# Designing a minibinder against ComJ

The target is competence protein J (ComJ) from an unclassified Roseateles, possibly a single domain of it: MPLLHRASLVVFADYFQFYIASVGANWSAPEDWSDDDLRNGGKVTESVVAIAPVSNMDVPVEVEVFTEEQTIDLGSFDHAFSCSLRLETGHLQLHECTGPERLFLSVSAGDYQVVVLFSGLERIGAHGLAGKDSYKIALWPGSPQDFKVLKQWTGDWRN

The starting design is a minibinder of 87 residues: SKKEELVKRVEEIAEKHKVKDGRVKLGFRQLIKMIQNGQFTEESIKKLKEKYEERGEENPESPLVKLSLSIIGDMAKAYEEVMLKDQ

Backbone model:
Amino acid sequence: MPLLHRASLVVFADYFQFYIASVGANWSAPEDWSDDDLRNGGKVTESVVAIAPVSNMDVPVEVEVFTEEQTIDLGSFDHAFSCSLRLETGHLQLHECTGPERLFLSVSAGDYQVVVLFSGLERIGAHGLAGKDSYKIALWPGSPQDFKVLKQWTGDWRN
Amino acid sequence: SKKEELVKRVEEIAEKHKVKDGRVKLGFRQLIKMIQNGQFTEESIKKLKEKYEERGEENPESPLVKLSLSIIGDMAKAYEEVMLKDQ
């Protein structure tokens, strides 16, 4: 089986943000989000993937690390983007906007391809903060690639 | 309108707290949009306050949690004055 790690957790989407990042790199959260950045659902550097949930409360998140590239059925998801993350020290973290680190994984050092998958986006409640949205992040070793929206949600990003 | 007045109050709250952190700024941007869309209510304020109170119990010395509690307190007052009180 190519699956190396699977972690399921609840993340507080504080300030409509959380991060997958390279531990040991001097990363900082991306700033200056444009309307396009919000519509893309994320904003990245080589050491951090900032994900922008559509809700502002606790959201289910699943992180999966594979030993090799996976085929993902995008039809099951509302939105998806791909990007890259450099894990120079072989350590991956999931970090809430205001802290703390919620997940720490040890993997082989190197470049990873990342796919972020969004579900339940149409279920945002009347008060706009909570919904039934959930997020899945899949990673595998692979050469760096530019940020790309794989499937575009056409709903209200509030952009 | 009441929505426009509440947005103005939110902008004043951001200025009062000298919000320069890009992470916090995105939160204010989204909040203003929610107000304009009719998606920010008294229940929204209650849920945020409860969440930051929980975080404050876990890490009472966090400056960002303290700031967030102060902001949501100002928001609750502004919401009451603009949206709930009659004249």

The site on ComJ consists mostly of loops. The binder's helix 2 lies against the target's aromatic Y15, F16 and W33 and reaches its R158. Helix 3 covers target F12, M57 and L129, beside the acidic D14 and D58, while helix 4 meets target Y15 and T98.

All structures and outcomes here are computed, and none comes from an experiment. Each trial mutates the current lead, the best design up to that point, and is compared with it.

## Trial 1

What follows from E to K at position 43 and Y to H at position 52, both in helix 3?

Predicted affinity rises, and this design becomes the current lead. Binder H52 keeps the tyrosine's packing against target F12 and D14 and its hydrogen bond to D14. Position 43 goes from grazing target H127 to grazing L129. These similar contacts do not explain the gain or show which mutation supplies it.

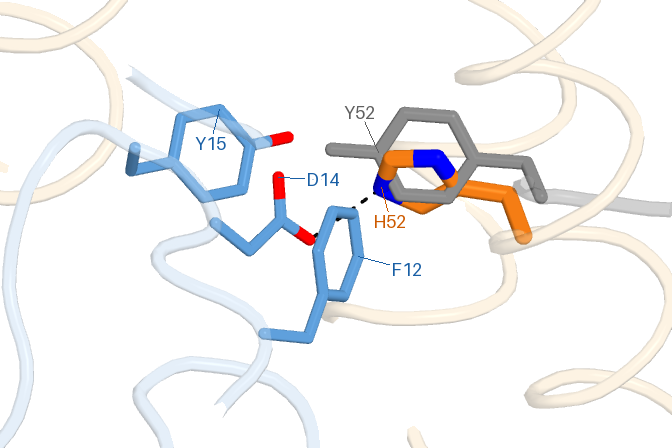
Y to H at position 52, with the old side chain gray, the new one orange and target F12, D14 and Y15 blue. Dashes in these pictures mark polar contacts in a single prediction; only those that persist from model to model count as bonds in the text.

## Trial 2

How does the binder fare with N to K at position 37, in helix 2, and Q to T at position 39, in the following loop?

It is predicted to bind worse, so both mutations are dropped. Binder K37 turns a glancing contact with target D156 into a salt bridge, but the shorter T39 no longer brushes target G125 or R158. Binder M34 also loses its packing against target F16. A new salt bridge does not guarantee a net gain.

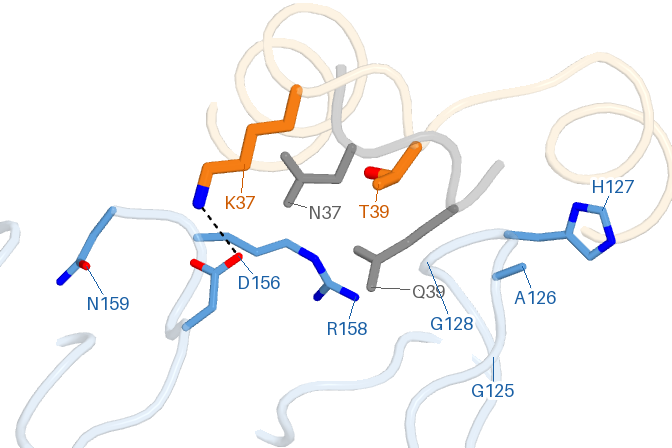
N to K at position 37 and Q to T at position 39, near target H127, G128 and D156.

## Trial 3

What does L to F at position 26, in helix 2, do?

Predicted affinity falls, and leucine stays. Binder L26 rests against target W33, whereas phenylalanine also reaches F16, Q17 and L38. It touches more of ComJ, but a bulky, rigid ring may fit this spot less comfortably.

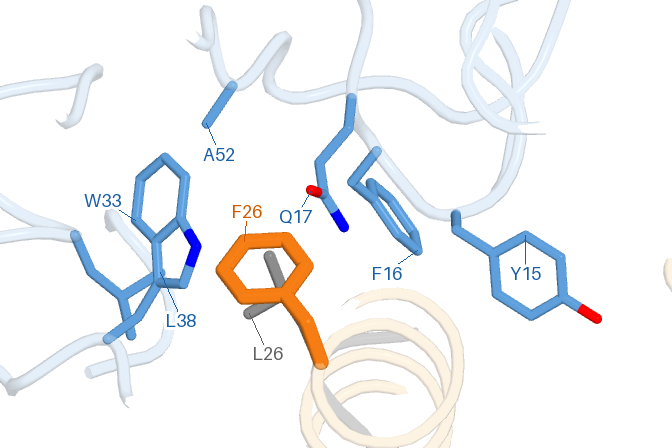
L to F at position 26, among target F16, Q17, W33 and L38.

## Trial 4

What is the effect of V to E at position 65, in helix 4?

The variant is predicted to bind worse and is set aside. Valine lightly touches target T98, while glutamate brings a negative charge near target D14. Binder H52 also loses its hydrogen bond and packing with D14. Repulsion between the acids plausibly outweighs the contacts gained elsewhere.

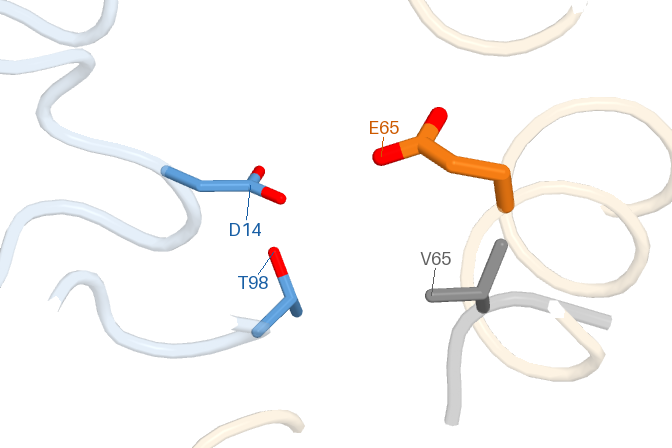
V to E at position 65, with target D14 and T98.

## Trial 5

What happens when L to F at position 26 is paired with M to L at position 34, also in helix 2?

Predicted affinity falls, leaving the current lead in place. Binder F26 again spreads across target F16, Q17, W33 and L38. Position 34 exchanges target F16 for L129 while holding G128 and R158. Given trial 3, phenylalanine is the likelier cause.

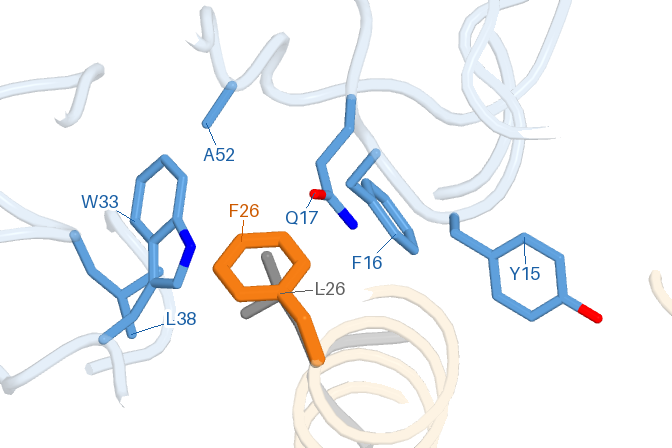
L to F at position 26, beside target F16, Q17, W33 and L38.

## Trial 6

What comes of Q to R at position 30, in helix 2, with K to P at position 51, in helix 3?

The pair lowers predicted affinity and is not kept. Binder R30 still lies against target F16 and adds hydrogen bonds to the backbone of target P53 and W157, but its charge sits near the target's positive R158. Binder P51 retains contact with target F12 and loses the salt bridge to target D58. Proline also tends to disrupt helices, so either mutation could be responsible.

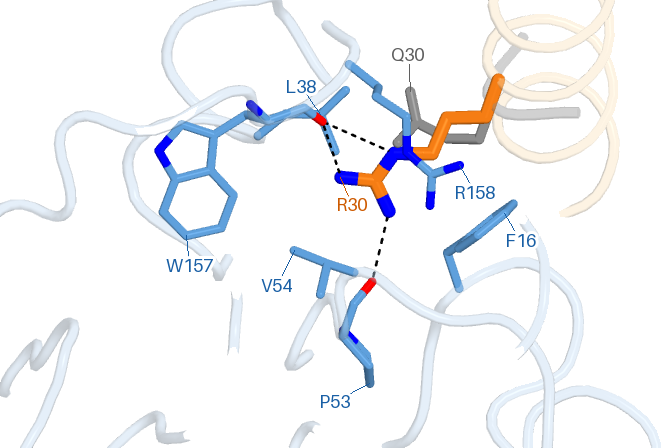
Q to R at position 30, with target F16, P53, W157 and R158.

## Trial 7

What does M to L at position 34 do by itself?

Predicted affinity is about the same, and the current lead keeps methionine. Leucine again trades target F16 for L129 and preserves contact with G128 and R158. This patch appears to accept either hydrophobic side chain, which supports blaming phenylalanine in trial 5.

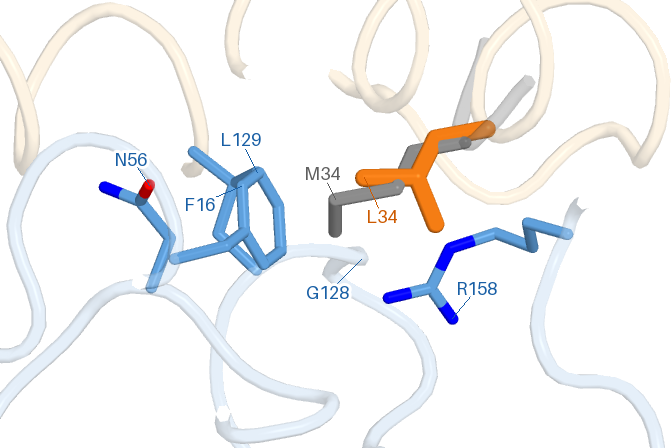
M to L at position 34, near target F16, G128, L129 and R158.

## Trial 8

How does L to V at position 69, in helix 4, affect the design?

Predicted binding holds roughly steady, and the mutation is not carried forward. Neither side chain makes lasting contact with ComJ, which probably explains the tolerance. Neighbouring binder S68 gains packing against target Y15, without evident benefit.

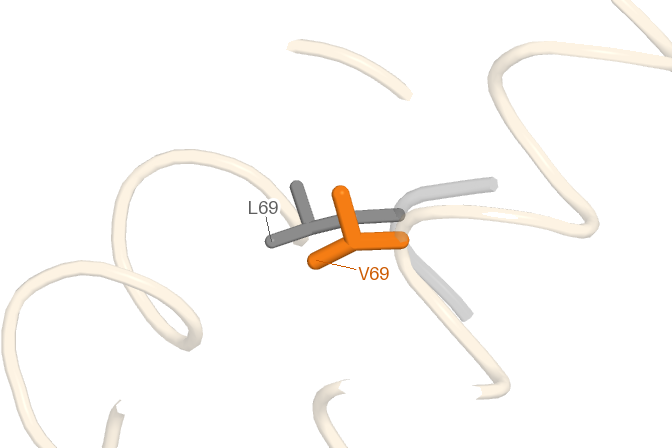
L to V at position 69, with no target residue close enough to be drawn.

## Trial 9

What about V to A at position 24 with L to N at position 26, both in helix 2?

Predicted affinity falls sharply, and both are discarded. Binder A24 still meets target Y15, and binder N26 still meets target W33. However, alanine offers less nonpolar surface than valine, and asparagine puts a polar amide against an aromatic ring. Poorer hydrophobic burial at either position could account for the loss.

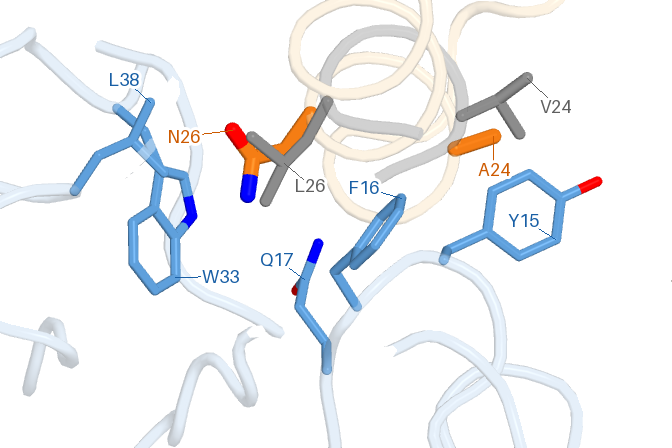
V to A at position 24 and L to N at position 26, with target Y15, F16 and W33.

## Trial 10

Where do L to V at position 26 and K to V at position 43 take the design?

It is predicted to bind far worse, so the current lead stands. Binder V26 remains on target W33, and position 43 shifts its faint contact from target L129 to H127. Binder M34 loses target F16. Valine branches close to the backbone and suits helices less well than leucine or lysine, a possible cost at both positions.

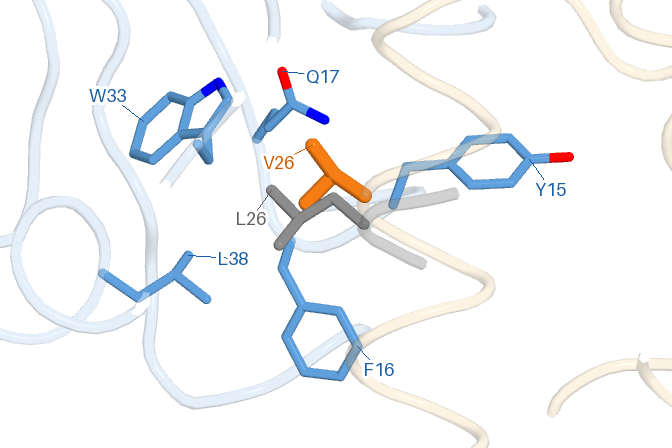
L to V at position 26, near target F16, W33 and L38.

## Trial 11

What results from L to I at position 26 and G to K at position 27, neighbours in helix 2?

There is a large fall in predicted affinity, and neither is retained. Binder I26 keeps contact with target W33. Where glycine only skims target Y15 and F16, lysine presses against Y15 and forms a salt bridge with target D14. Meanwhile, binder R23 loses its backbone hydrogen bond to target Q17, and binder M34 loses target F16 and R158. A long side chain in place of glycine may displace the helix.

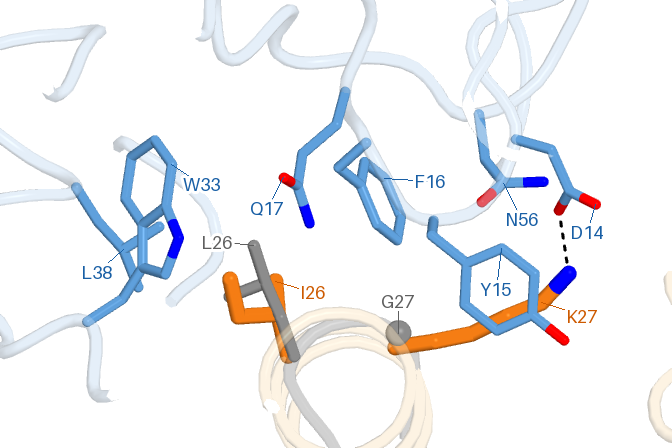
L to I at position 26 and G to K at position 27, with target D14, Y15, F16 and W33.

## Trial 12

How does M to L at position 34 combine with R to K at position 55, in the loop after helix 3?

The design is predicted to bind better and becomes the current lead. Binder L34 holds target G128 and R158 but gives up F16. Binder K55 keeps arginine's salt bridge to target E96 and hydrogen bond to T98. It adds packing against target F12 and a hydrogen bond to the G99 backbone, though it sits near the target's positive R102. Binder E58 also settles against target P100. Since L34 alone is neutral, lysine probably drives the gain, alone or together with it.

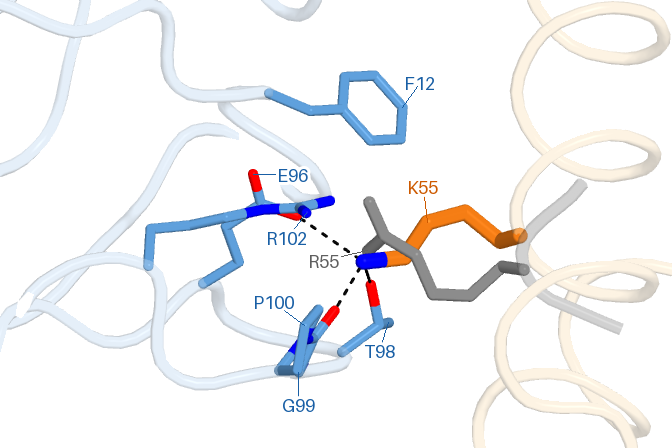
R to K at position 55, among target F12, E96, T98, G99 and R102.

## Trial 13

What happens with R to Y at position 23, in helix 2, and E to Y at position 58, in the loop after helix 3?

Predicted affinity falls, and neither tyrosine is adopted. Binder Y23 keeps the backbone hydrogen bond to target Q17 and contact with C97, but no longer packs against Q17 or A29. Binder Y58 forfeits glutamate's contact with target P100 and salt bridge to R102, and finds no stable partner. Either loss could matter.

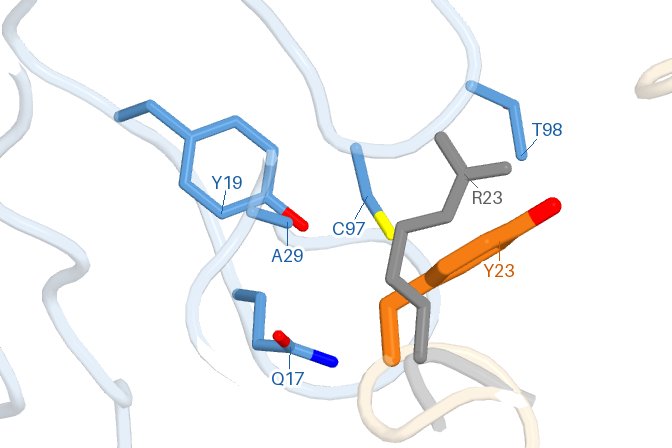
R to Y at position 23, with target Q17, A29 and C97.

## Trial 14

What do L to I at position 26 and K to H at position 55 do together?

This variant is predicted to bind worse and is dropped. In the current lead, binder L26 touches target W33 and L38, but isoleucine reaches only W33. Binder H55 keeps target F12 and the hydrogen bond to T98, yet loses the E96 salt bridge and the G99 hydrogen bond. That fits a shorter, mostly uncharged side chain, although the two effects cannot be separated.

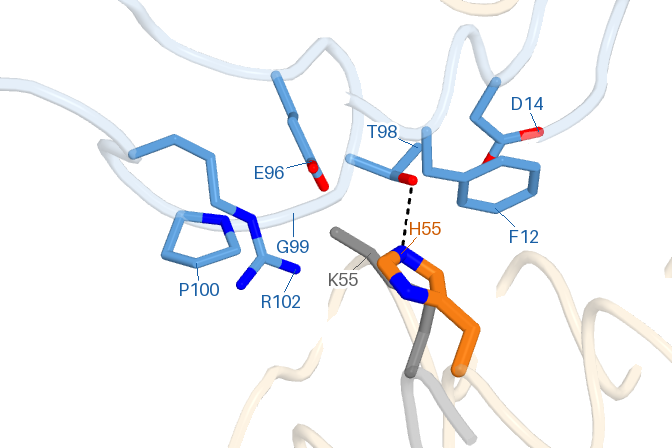
K to H at position 55, near target F12, E96, T98 and G99.

## Trial 15

How does the design respond to L to Y at position 26 and Q to K at position 39?

Its predicted affinity falls, and the current lead is unchanged. Binder Y26 adds target F16 and Q17 to leucine's contacts, while binder K39 preserves the hydrogen bond between its backbone and that of target G128. The resemblance to trial 3 points to the aromatic ring, though lysine may contribute.

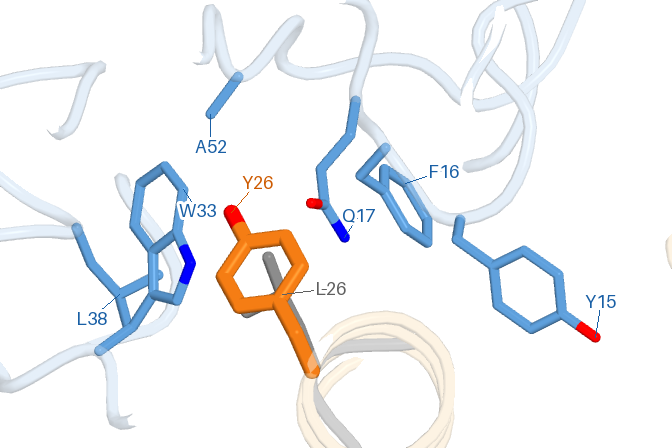
L to Y at position 26, among target F16, Q17, W33 and L38.

## Trial 16

What follows from E to M at position 58?

Predicted affinity rises, and methionine is kept. Glutamate's contacts with target P100 and R102 give way to packing against target F12, T98 and G99, and binder E57 takes over the salt bridge to R102. A flexible nonpolar side chain seems to suit this patch, enough to offset binder K55 losing target F12 and E96, and binder H52 losing its packing against target D14.

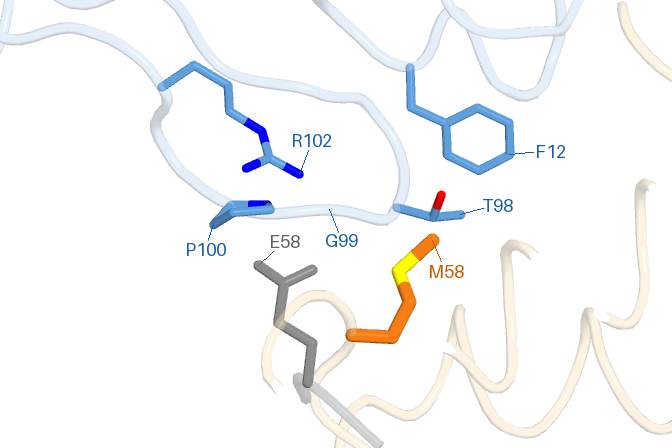
E to M at position 58, with target F12, T98, G99, P100 and R102.

## The final design

The best design comes from trial 16: SKKEELVKRVEEIAEKHKVKDGRVKLGFRQLIKLIQNGQFTEKSIKKLKEKHEEKGEMNPESPLVKLSLSIIGDMAKAYEEVMLKDQ

It carries M to L at position 34, E to K at position 43, Y to H at position 52, R to K at position 55 and E to M at position 58. It is predicted to bind far better than the start, and its interface is modelled with confidence.

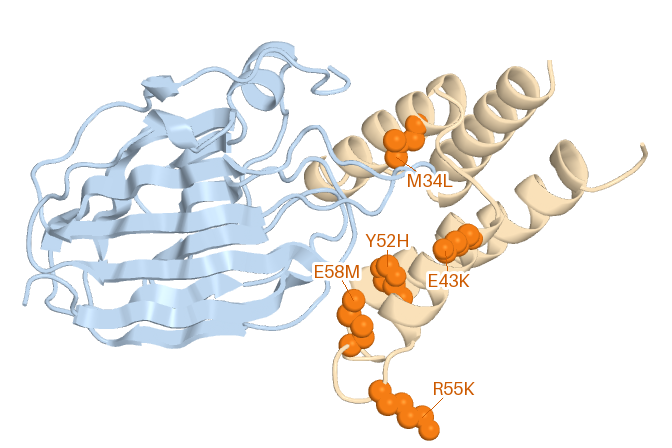
The final complex, with the target pale blue, the binder pale orange and side chains that differ from the start as orange spheres.

## What ComJ wants from a binder

Along helix 2, the predictions favor medium-sized hydrophobic side chains: binder L26 against target W33 and L38, probably V24 against target Y15, and leucine or methionine at position 34. Every design that replaces L26 is predicted to bind worse, although only phenylalanine is tested alone. Around these, binder R23 contacts target Q17, A29 and C97, binder R29 pairs with target D35, and binder Q30 hydrogen-bonds to target W157 and R158.

In helix 3 and the following loop, the favored design pairs binder K51 with target D58 and binder H52 with target D14. It has lysine at position 55 and a flexible, nonpolar methionine at position 58 over target F12, T98 and G99.

The predictions argue against an aromatic ring at binder position 26 and an acid at position 65, near target D14. Less directly, paired mutations warn against polar or beta-branched residues at position 26, a long side chain at position 27 and proline in helix 3. Overall, they favor side chains that match the local shape and charge over those that simply touch more of the target.